Client: The target is ribose-5-phosphate isomerase from Clostridium kluyveri: MKRYFTDKEKVYCKIIDILCEYKGLHKQDLLQILKDRSCKHLYFLLIKKYKCCDLELIQKDFPLLNKNNIKNNIKKAEEKLLLNKHIREMYFEAEEILNKAK

The starting antibody Fv, numbered sequentially along its heavy (H:) and light (L:) chains, is: VH: QVQLVESGPALVKPTQTLTLTCSFSGFSLSTSRMSVSWIRQPPGKALEWLALIGIFGRKFYSSSLKTRLTISKDTSKSQVVLTMTNMDPVDTATYYCARVNLRASSGKYALDLWGRGTLVTVSS VL: QPVLTQPPSASGTPGQRVTISCSGSSSNIGSSYVSWYQQVPGTAPKLLIYGDERDGSGVPDRFSGSKSATSASLAISGLQSEDEADYYCAAVGSSYSPDQVFGGGTKLTVL

Structure prediction before any mutation:
Amino acid sequence: MKRYFTDKEKVYCKIIDILCEYKGLHKQDLLQILKDRSCKHLYFLLIKKYKCCDLELIQKDFPLLNKNNIKNNIKKAEEKLLLNKHIREMYFEAEEILNKAK
Amino acid sequence: QVQLVESGPALVKPTQTLTLTCSFSGFSLSTSRMSVSWIRQPPGKALEWLALIGIFGRKFYSSSLKTRLTISKDTSKSQVVLTMTNMDPVDTATYYCARVNLRASSGKYALDLWGRGTLVTVSS
Amino acid sequence: QPVLTQPPSASGTPGQRVTISCSGSSSNIGSSYVSWYQQVPGTAPKLLIYGDERDGSGVPDRFSGSKSATSASLAISGLQSEDEADYYCAAVGSSYSPDQVFGGGTKLTVL
Repeated sequence: MKRYFTDKEKVYCKIIDILCEYKGLHKQDLLQILKDRSCKHLYFLLIKKYKCCDLELIQKDFPLLNKNNIKNNIKKAEEKLLLNKHIREMYFEAEEILNKAK
Repeated sequence: QVQLVESGPALVKPTQTLTLTCSFSGFSLSTSRMSVSWIRQPPGKALEWLALIGIFGRKFYSSSLKTRLTISKDTSKSQVVLTMTNMDPVDTATYYCARVNLRASSGKYALDLWGRGTLVTVSS
Repeated sequence: QPVLTQPPSASGTPGQRVTISCSGSSSNIGSSYVSWYQQVPGTAPKLLIYGDERDGSGVPDRFSGSKSATSASLAISGLQSEDEADYYCAAVGSSYSPDQVFGGGTKLTVL
């Protein structure tokens, strides 16, 4: 399996699709991803995991995020991963879906 | 099977910096989920939690030892490193690394796999 | 930061049921699940109990755990000579940090 040859934009779009599916969101409602606490944490965990943290990529959907915002949200999301069973279950389910795309 | 092995010096002089390495091995463990906590046990005494590094690199330290501890992870080498500065004879202990298990069915994380430990003696 | 308190020792004879207590506070035991670790002298600790589950396939069903708002108990039924060890309770000490807080340990002697 050669994950390194996957287009980052394609992986990022799959991350967004998973988040929208979990919360019943349409892609035009992407701002709701950051308003829902669990969805927000999951977003930041997944972009970190799959190395989709390029600021230009993220700012197309969330133009107010900067490098410090992203860094701090990833740190907070990992704290929740350690302390919240629901966040862990959602994360590992999403990770499995994304890894099967190979 | 999955194993953790601690390595480092058996003897350290006061004021020196201790560097300990925790190495993962085994084909059932993914380096993408490598998360480790360090715990120590002075001879004949209780366990003391020191530090934790998460699968994404978030670092946590014991509040009493925070200024002396640094934890880091190299996923390419399947290693986690703990550094503790300004060692003192009271820091003599067996040092363990333990796997952080996030898949427990209840509550918060557990430490489900421990290395055999390495005794570090701090003496002049 | 609250210390988890365990009796320093406990004992029983083979076949008996023994309980080991762990006293804490609502901020540690009350807010998280309690883990129990077994440490045979000269060896590393081994996870026995996390919450309401025994750890893995290697922990006999005669080990069980329970908790209340400020305390926890490890019960060992059908006590066997190989159960002679030190036992530690642990909890995550707050809602905002993953710090583990360990009890002082209980030395169990099988008579």

Consultant: Every structure and outcome here is a computed prediction, not a laboratory measurement.

Client: Could H:p.Tyr109Arg cost the binder some of its grip on the target?

Consultant: Yes, the predicted grip loosens sharply. H:Tyr109, in CDR-H3, only grazes target Leu82 and Arg88, yet with arginine there is no reliable binding pose. A positive charge may sit badly between a hydrophobic side chain and another arginine.

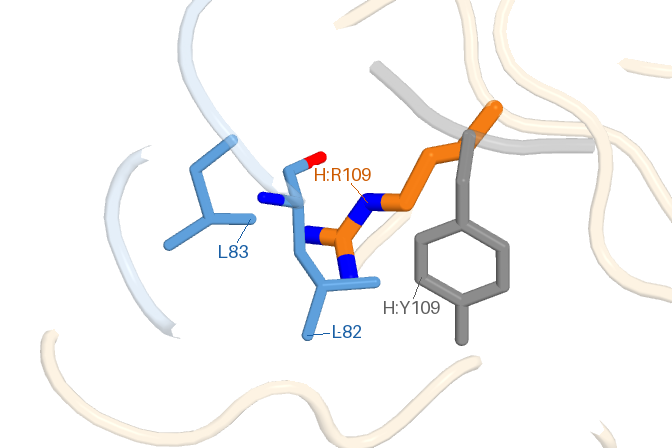
H:p.Tyr109Arg overlaid on the earlier pose, with the old side chain gray, the new one orange, and target Leu82 and Leu83 blue. The close-ups each come from a single predicted structure, whose polar contacts are dashed; a bond that most other predictions lack is treated as absent in the text.

Client: How does H:p.Phe60His compare with the working design?

Consultant: It probably underperforms by a wide margin. H:Phe60, in CDR-H2, rests against target Glu79 and Leu82, whereas the histidine candidate cannot be placed with confidence. The smaller, more polar ring is presumably a poor cover for the leucine.

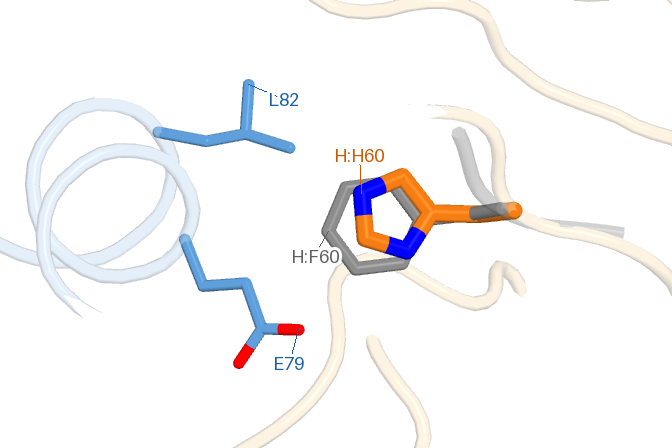
H:p.Phe60His beside target Glu79 and Leu82.

Client: Hypothetically, would H:p.Tyr109Phe make binding worse or better?

Consultant: Much worse, by prediction. Removing just the hydroxyl leaves the docking uncertain. The tyrosine's faint contacts with target Leu82 and Arg88 do not explain so large an effect.

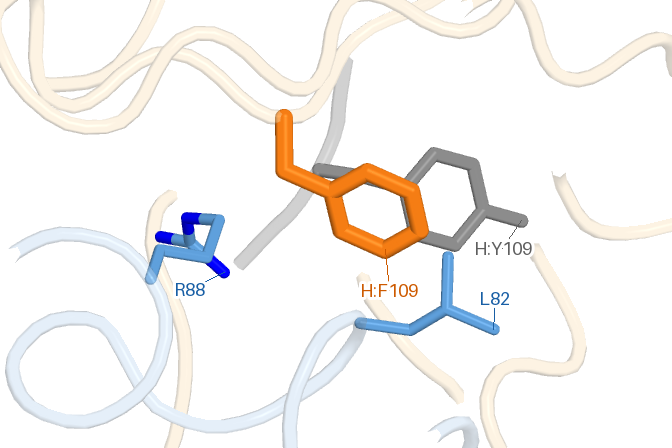
H:p.Tyr109Phe beside target Leu82 and Arg88.

Client: True or false: H:p.Arg103Ile + H:p.Ser106Gly would boost affinity.

Consultant: False; predicted affinity falls steeply. In CDR-H3, H:Arg103 lies against target Phe92, and H:Ser106 brushes target Lys85 and Arg88. The candidate has no dependable pose. A branched isoleucine or a flexible glycine could disturb the loop, but their effects cannot be separated.

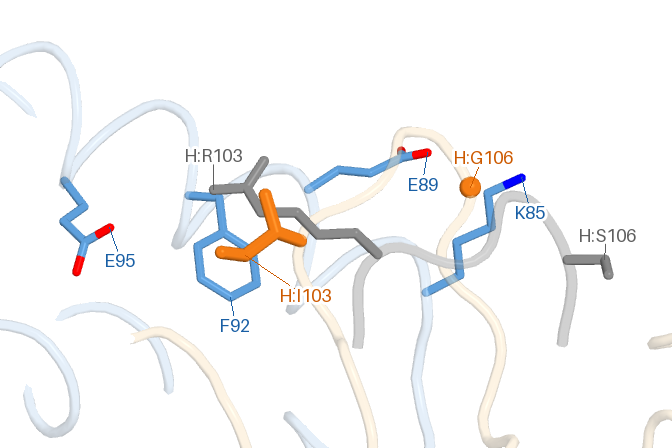
H:p.Arg103Ile + H:p.Ser106Gly overlaid on the earlier pose, near target Lys85, Glu89, Phe92 and Glu95.

Client: Which better describes H:p.Gly54Arg + H:p.Phe56Trp, a stronger binder than the working design or a weaker one?

Consultant: A far weaker one, as modelled. In CDR-H2, H:Phe56 nestles among target Leu45, Lys48, Lys49, Glu78, Leu81 and Tyr91, with a backbone hydrogen bond to Glu78, which H:Gly54 just reaches. With both enlarged, no convincing complex emerges, perhaps because either crowds a snug site.

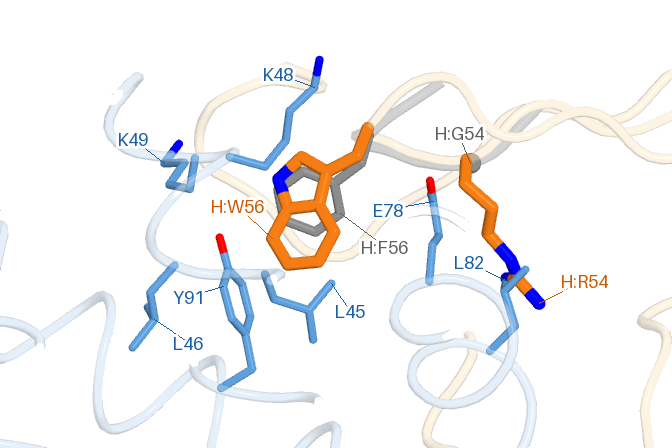
H:p.Gly54Arg + H:p.Phe56Trp overlaid on the earlier pose, near target Leu45, Lys48, Lys49, Glu78 and Tyr91.

Client: Could H:p.Arg58Gly + L:p.Ser32Gln loosen the binder's grip?

Consultant: No, the predicted grip tightens, and this becomes the working design. In CDR-H2, glycine gives up the arginine's salt bridge to target Glu79, its hydrogen bond to Lys75 and its packing, keeping only the backbone bond to Glu78. In CDR-L1, L:Gln32 hydrogen-bonds to the backbone of target Leu83, where serine has no steady contact.

The pose also shifts. H:Phe60 gains packing against target Glu78, H:Ala104 against Phe92, and L:Tyr33 against Lys85. Meanwhile H:Ile55 loses its packing against target Leu81, H:Leu102 against Arg88, and H:Lys108 against Leu83. The new seating may outweigh the lost salt bridge, though neither mutation can take the credit alone.

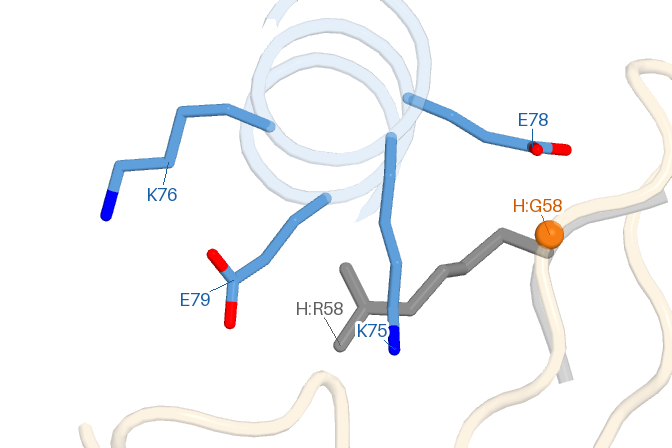
H:p.Arg58Gly beside target Lys75, Glu78 and Glu79.

Client: Evaluate H:p.Gly54Asn against the working design.

Consultant: It probably underperforms badly. H:Gly54 makes only glancing contact with target Glu78, and asparagine leaves the binder without a trustworthy placement. This position may lack room for a side chain, or need a backbone shape that favors glycine.

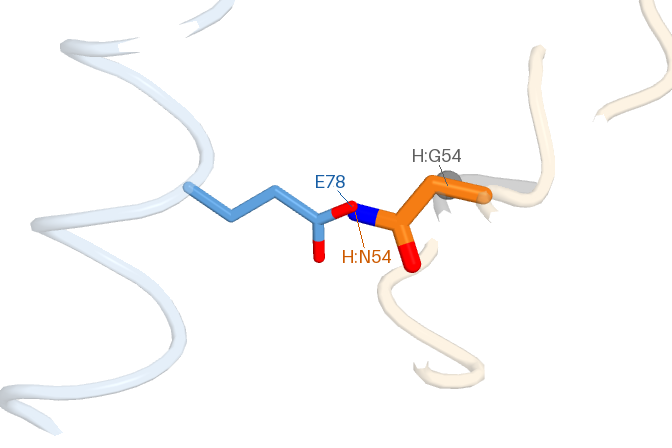
H:p.Gly54Asn overlaid on the earlier pose, beside target Glu78.

Client: Would H:p.Phe60Met + L:p.Ser31Asp make this a worse binder or a better one?

Consultant: Worse, in the prediction. H:Phe60 now spans target Lys75, Glu78, Glu79 and Leu82, while methionine lies against Leu82 and Leu83. In CDR-L1, L:Asp31 skims target Lys85, as serine does. Packing also disappears between H:Arg33 and target Phe92, and between L:Pro98 and target Leu82. Losing the broad ring is a plausible cause, but the aspartate may contribute.

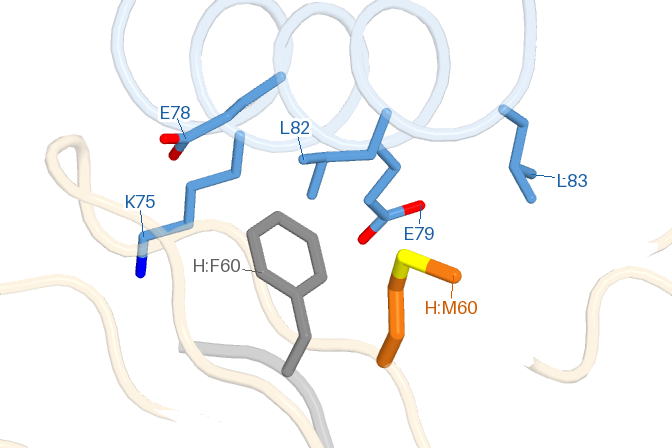
H:p.Phe60Met among target Lys75, Glu78, Glu79, Leu82 and Leu83.

Client: True or false: L:p.Ser95Thr would raise affinity.

Consultant: False; computed affinity stays about level, so the working design keeps serine. This CDR-L3 residue grazes target Leu83, and threonine adds only a faint touch on Lys80. The extra methyl group apparently buries too little to matter.

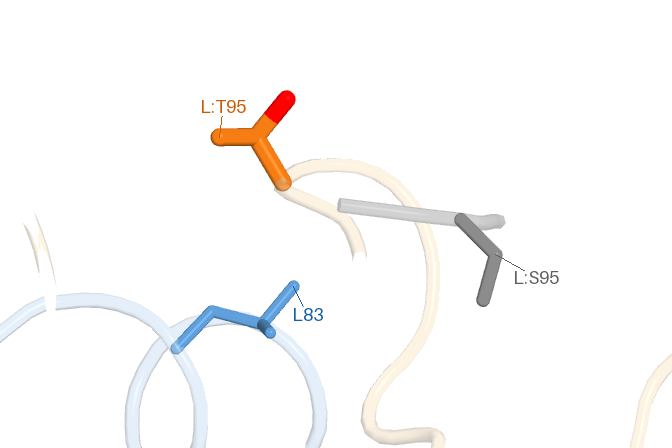
L:p.Ser95Thr near target Leu83, with the earlier binder overlaid on the new pose.

Client: Is H:p.Gly107Leu + L:p.Tyr33Asp a stronger binder than the working design, or a weaker one?

Consultant: A stronger one by prediction, and both mutations carry forward. In CDR-H3, H:Leu107 keeps glycine's backbone hydrogen bond to target Arg88 and adds packing against Lys85, Arg88, Glu89 and Phe92. In CDR-L1, L:Asp33 forms a salt bridge with target Lys85, replacing tyrosine's packing there and its hydrogen bond to Glu89. L:Pro98 gains packing against target Glu79, while H:Leu52 eases away from Leu82.

Leucine suits an aromatic ring and the hydrocarbon stems of charged residues, and aspartate complements lysine, so either or both could account for the gain.

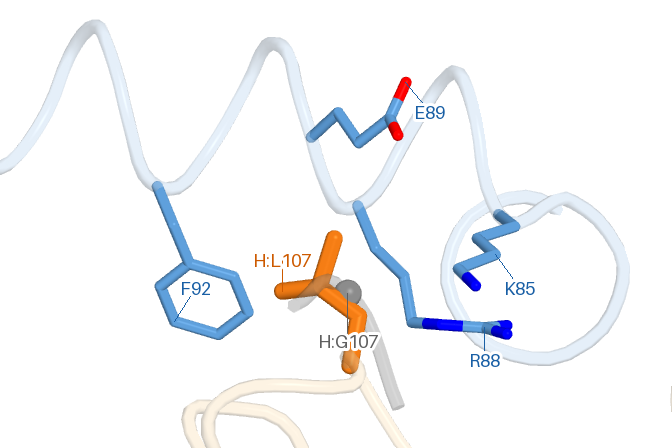
H:p.Gly107Leu among target Lys85, Arg88, Glu89 and Phe92.

Client: Could H:p.Leu52Lys cost the binder some grip?

Consultant: Yes, the modelled grip loosens greatly. H:Leu52, in CDR-H2, now only brushes target Leu82, but lysine yields no credible pose. Putting a charge beside that hydrophobic residue is probably costly even where the original contact is light.

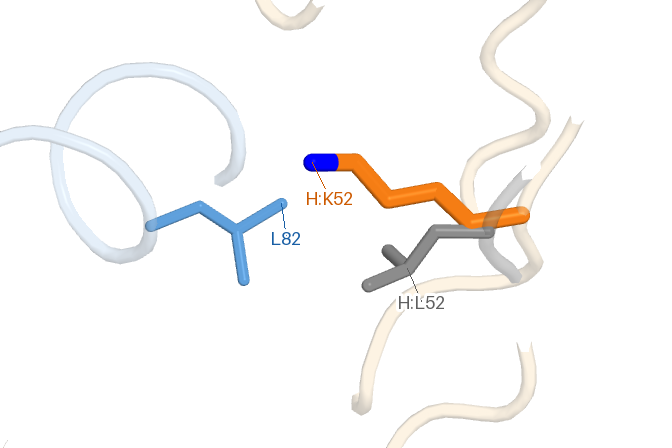
H:p.Leu52Lys beside target Leu82.

Client: How does H:p.Phe60Leu fare against the working design?

Consultant: It probably falls far short. Leucine holds on to target Glu79 and Leu82 but loses Lys75 and Glu78. Although H:Leu52 regains its packing against target Leu82, H:Leu102 loses its own there, H:Leu107 no longer presses on target Lys85, and H:Lys59 loses a backbone hydrogen bond to target Lys75. Hydrophobicity alone seems insufficient, and the flat phenyl ring may help seat the surrounding loops.

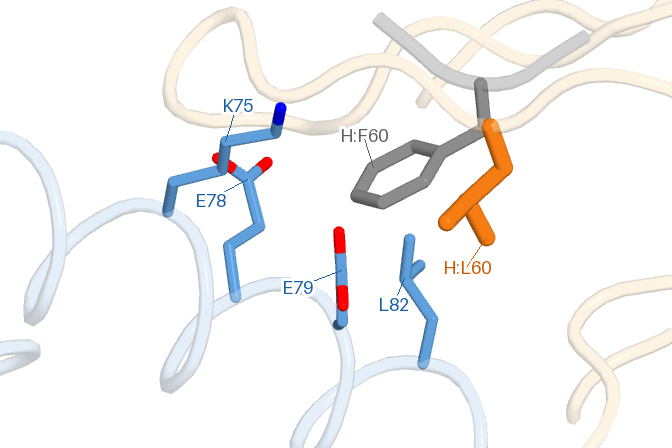
H:p.Phe60Leu among target Lys75, Glu78, Glu79 and Leu82.

Client: Hypothetically, would H:p.Phe56Arg + L:p.Tyr50Asp make binding worse or better?

Consultant: Far worse is the prediction. H:Phe56 sits against target Leu45, Lys48, Glu78 and Tyr91, and the framework residue L:Tyr50 lightly touches target Arg88. The candidate's placement is unreliable. Arginine may be a poor fit for a partly hydrophobic site beside a lysine, though the framework mutation could also be responsible.

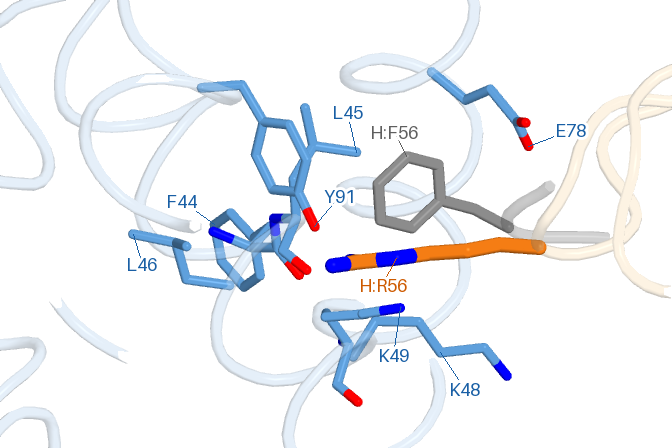
H:p.Phe56Arg overlaid on the earlier pose, near target Leu45, Lys48, Lys49, Glu78 and Tyr91.

Client: True or false: H:p.Gly57Asp would boost affinity.

Consultant: True, predicted affinity goes up, and the mutation joins the working design. H:Gly57, in CDR-H2, by now scarcely meets target Glu78, whereas aspartate forms a salt bridge with target Lys48. As this is the only mutation, that charge pairing is the likely reason.

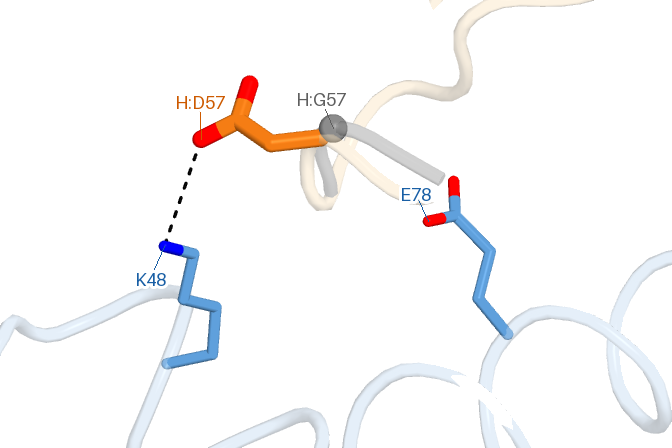
H:p.Gly57Asp beside target Lys48 and Glu78.

Client: Which describes L:p.Ser97Gly, a stronger binder or a weaker one?

Consultant: Neither; it is expected to bind about equally and is not kept. In CDR-L3, serine skims target Leu83, and glycine skims Glu79 and Leu83. The serine side chain seems to contribute little.

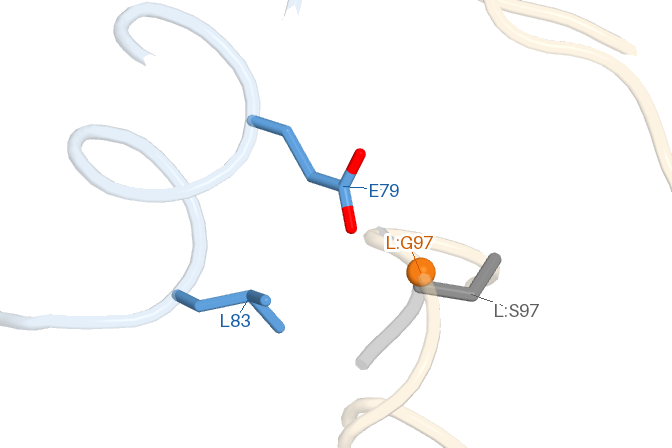
L:p.Ser97Gly beside target Glu79 and Leu83.

Client: Could H:p.Ile55Val + L:p.Ser97Thr weaken the binder's hold?

Consultant: Yes, the predicted hold weakens. In CDR-H2, H:Val55 keeps the backbone hydrogen bond to target Glu78, and L:Thr97 still grazes target Leu83. The losses lie elsewhere: backbone hydrogen bonds from H:Lys59 to target Lys75 and from H:Ser106 to target Lys85, and the packing of H:Leu102 against target Arg88. Either mutation might subtly reposition the loops.

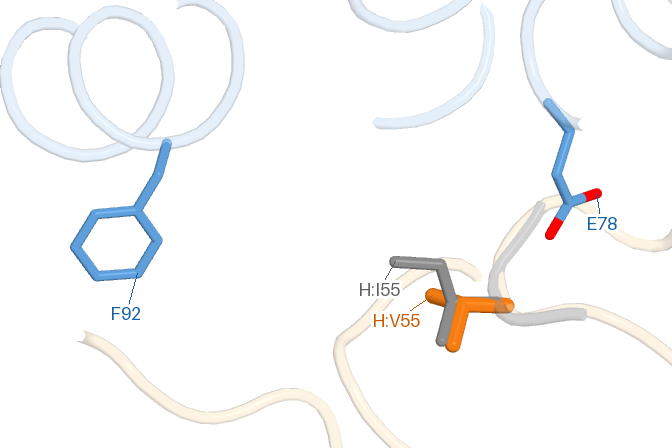
H:p.Ile55Val with target Glu78 and Phe92.

Client: Which design comes out best overall?

Consultant: The one carrying H:p.Gly57Asp + H:p.Arg58Gly + H:p.Gly107Leu + L:p.Ser32Gln + L:p.Tyr33Asp. It has a confidently modelled interface and is predicted to bind far better than the start. Its sequence is: VH: QVQLVESGPALVKPTQTLTLTCSFSGFSLSTSRMSVSWIRQPPGKALEWLALIGIFDGKFYSSSLKTRLTISKDTSKSQVVLTMTNMDPVDTATYYCARVNLRASSLKYALDLWGRGTLVTVSS VL: QPVLTQPPSASGTPGQRVTISCSGSSSNIGSQDVSWYQQVPGTAPKLLIYGDERDGSGVPDRFSGSKSATSASLAISGLQSEDEADYYCAAVGSSYSPDQVFGGGTKLTVL

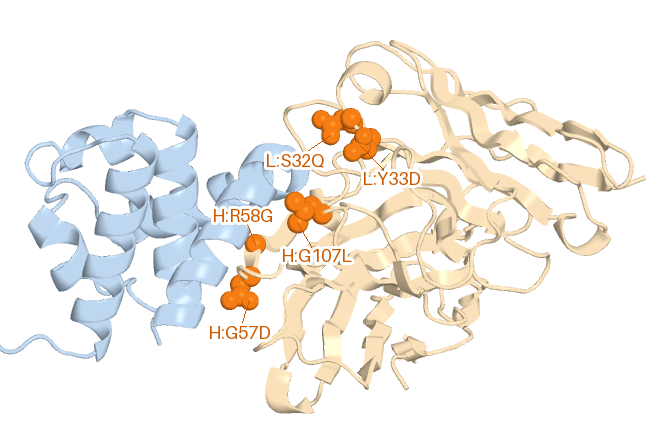
The whole final complex, with the target pale blue, the binder pale orange, and side chains that differ from the start as orange spheres.

Client: What does this target want from a binder?

Consultant: The predictions favor CDR-H2 and CDR-H3 carrying the interface across the target's helices. In CDR-H2, that means phenyl rings at H:Phe56, against target Leu45 and Tyr91, and at H:Phe60, over target Lys75, Glu78, Glu79 and Leu82. The evidence is firmer for H:Phe60, since H:Phe56 changes only in paired mutations. Backbone hydrogen bonds anchor this loop to target Glu78, and the acidic H:Asp57 pairs with target Lys48.

In CDR-H3, they favor hydrophobic H:Leu102 and H:Leu107 against target Arg88 and Phe92, and H:Tyr109, hydroxyl intact, against Leu82. Around these, H:Arg33 pairs with target Glu95, L:Tyr50 hydrogen-bonds to Arg88, and L:Val92 and L:Pro98 cover Leu83 and Leu82. L:Gln32 and L:Asp33 arrive in favorable pairs, but their contacts are not evident in the final complex, so their own value is uncertain.

The predictions argue against positive charges replacing H:Leu52 or H:Tyr109 near target Leu82, against enlarging H:Gly54, and against polar or aliphatic substitutes for H:Phe60. Small single changes at L:Ser95 and L:Ser97 look neutral, but a light contact alone does not mean a position is free to change.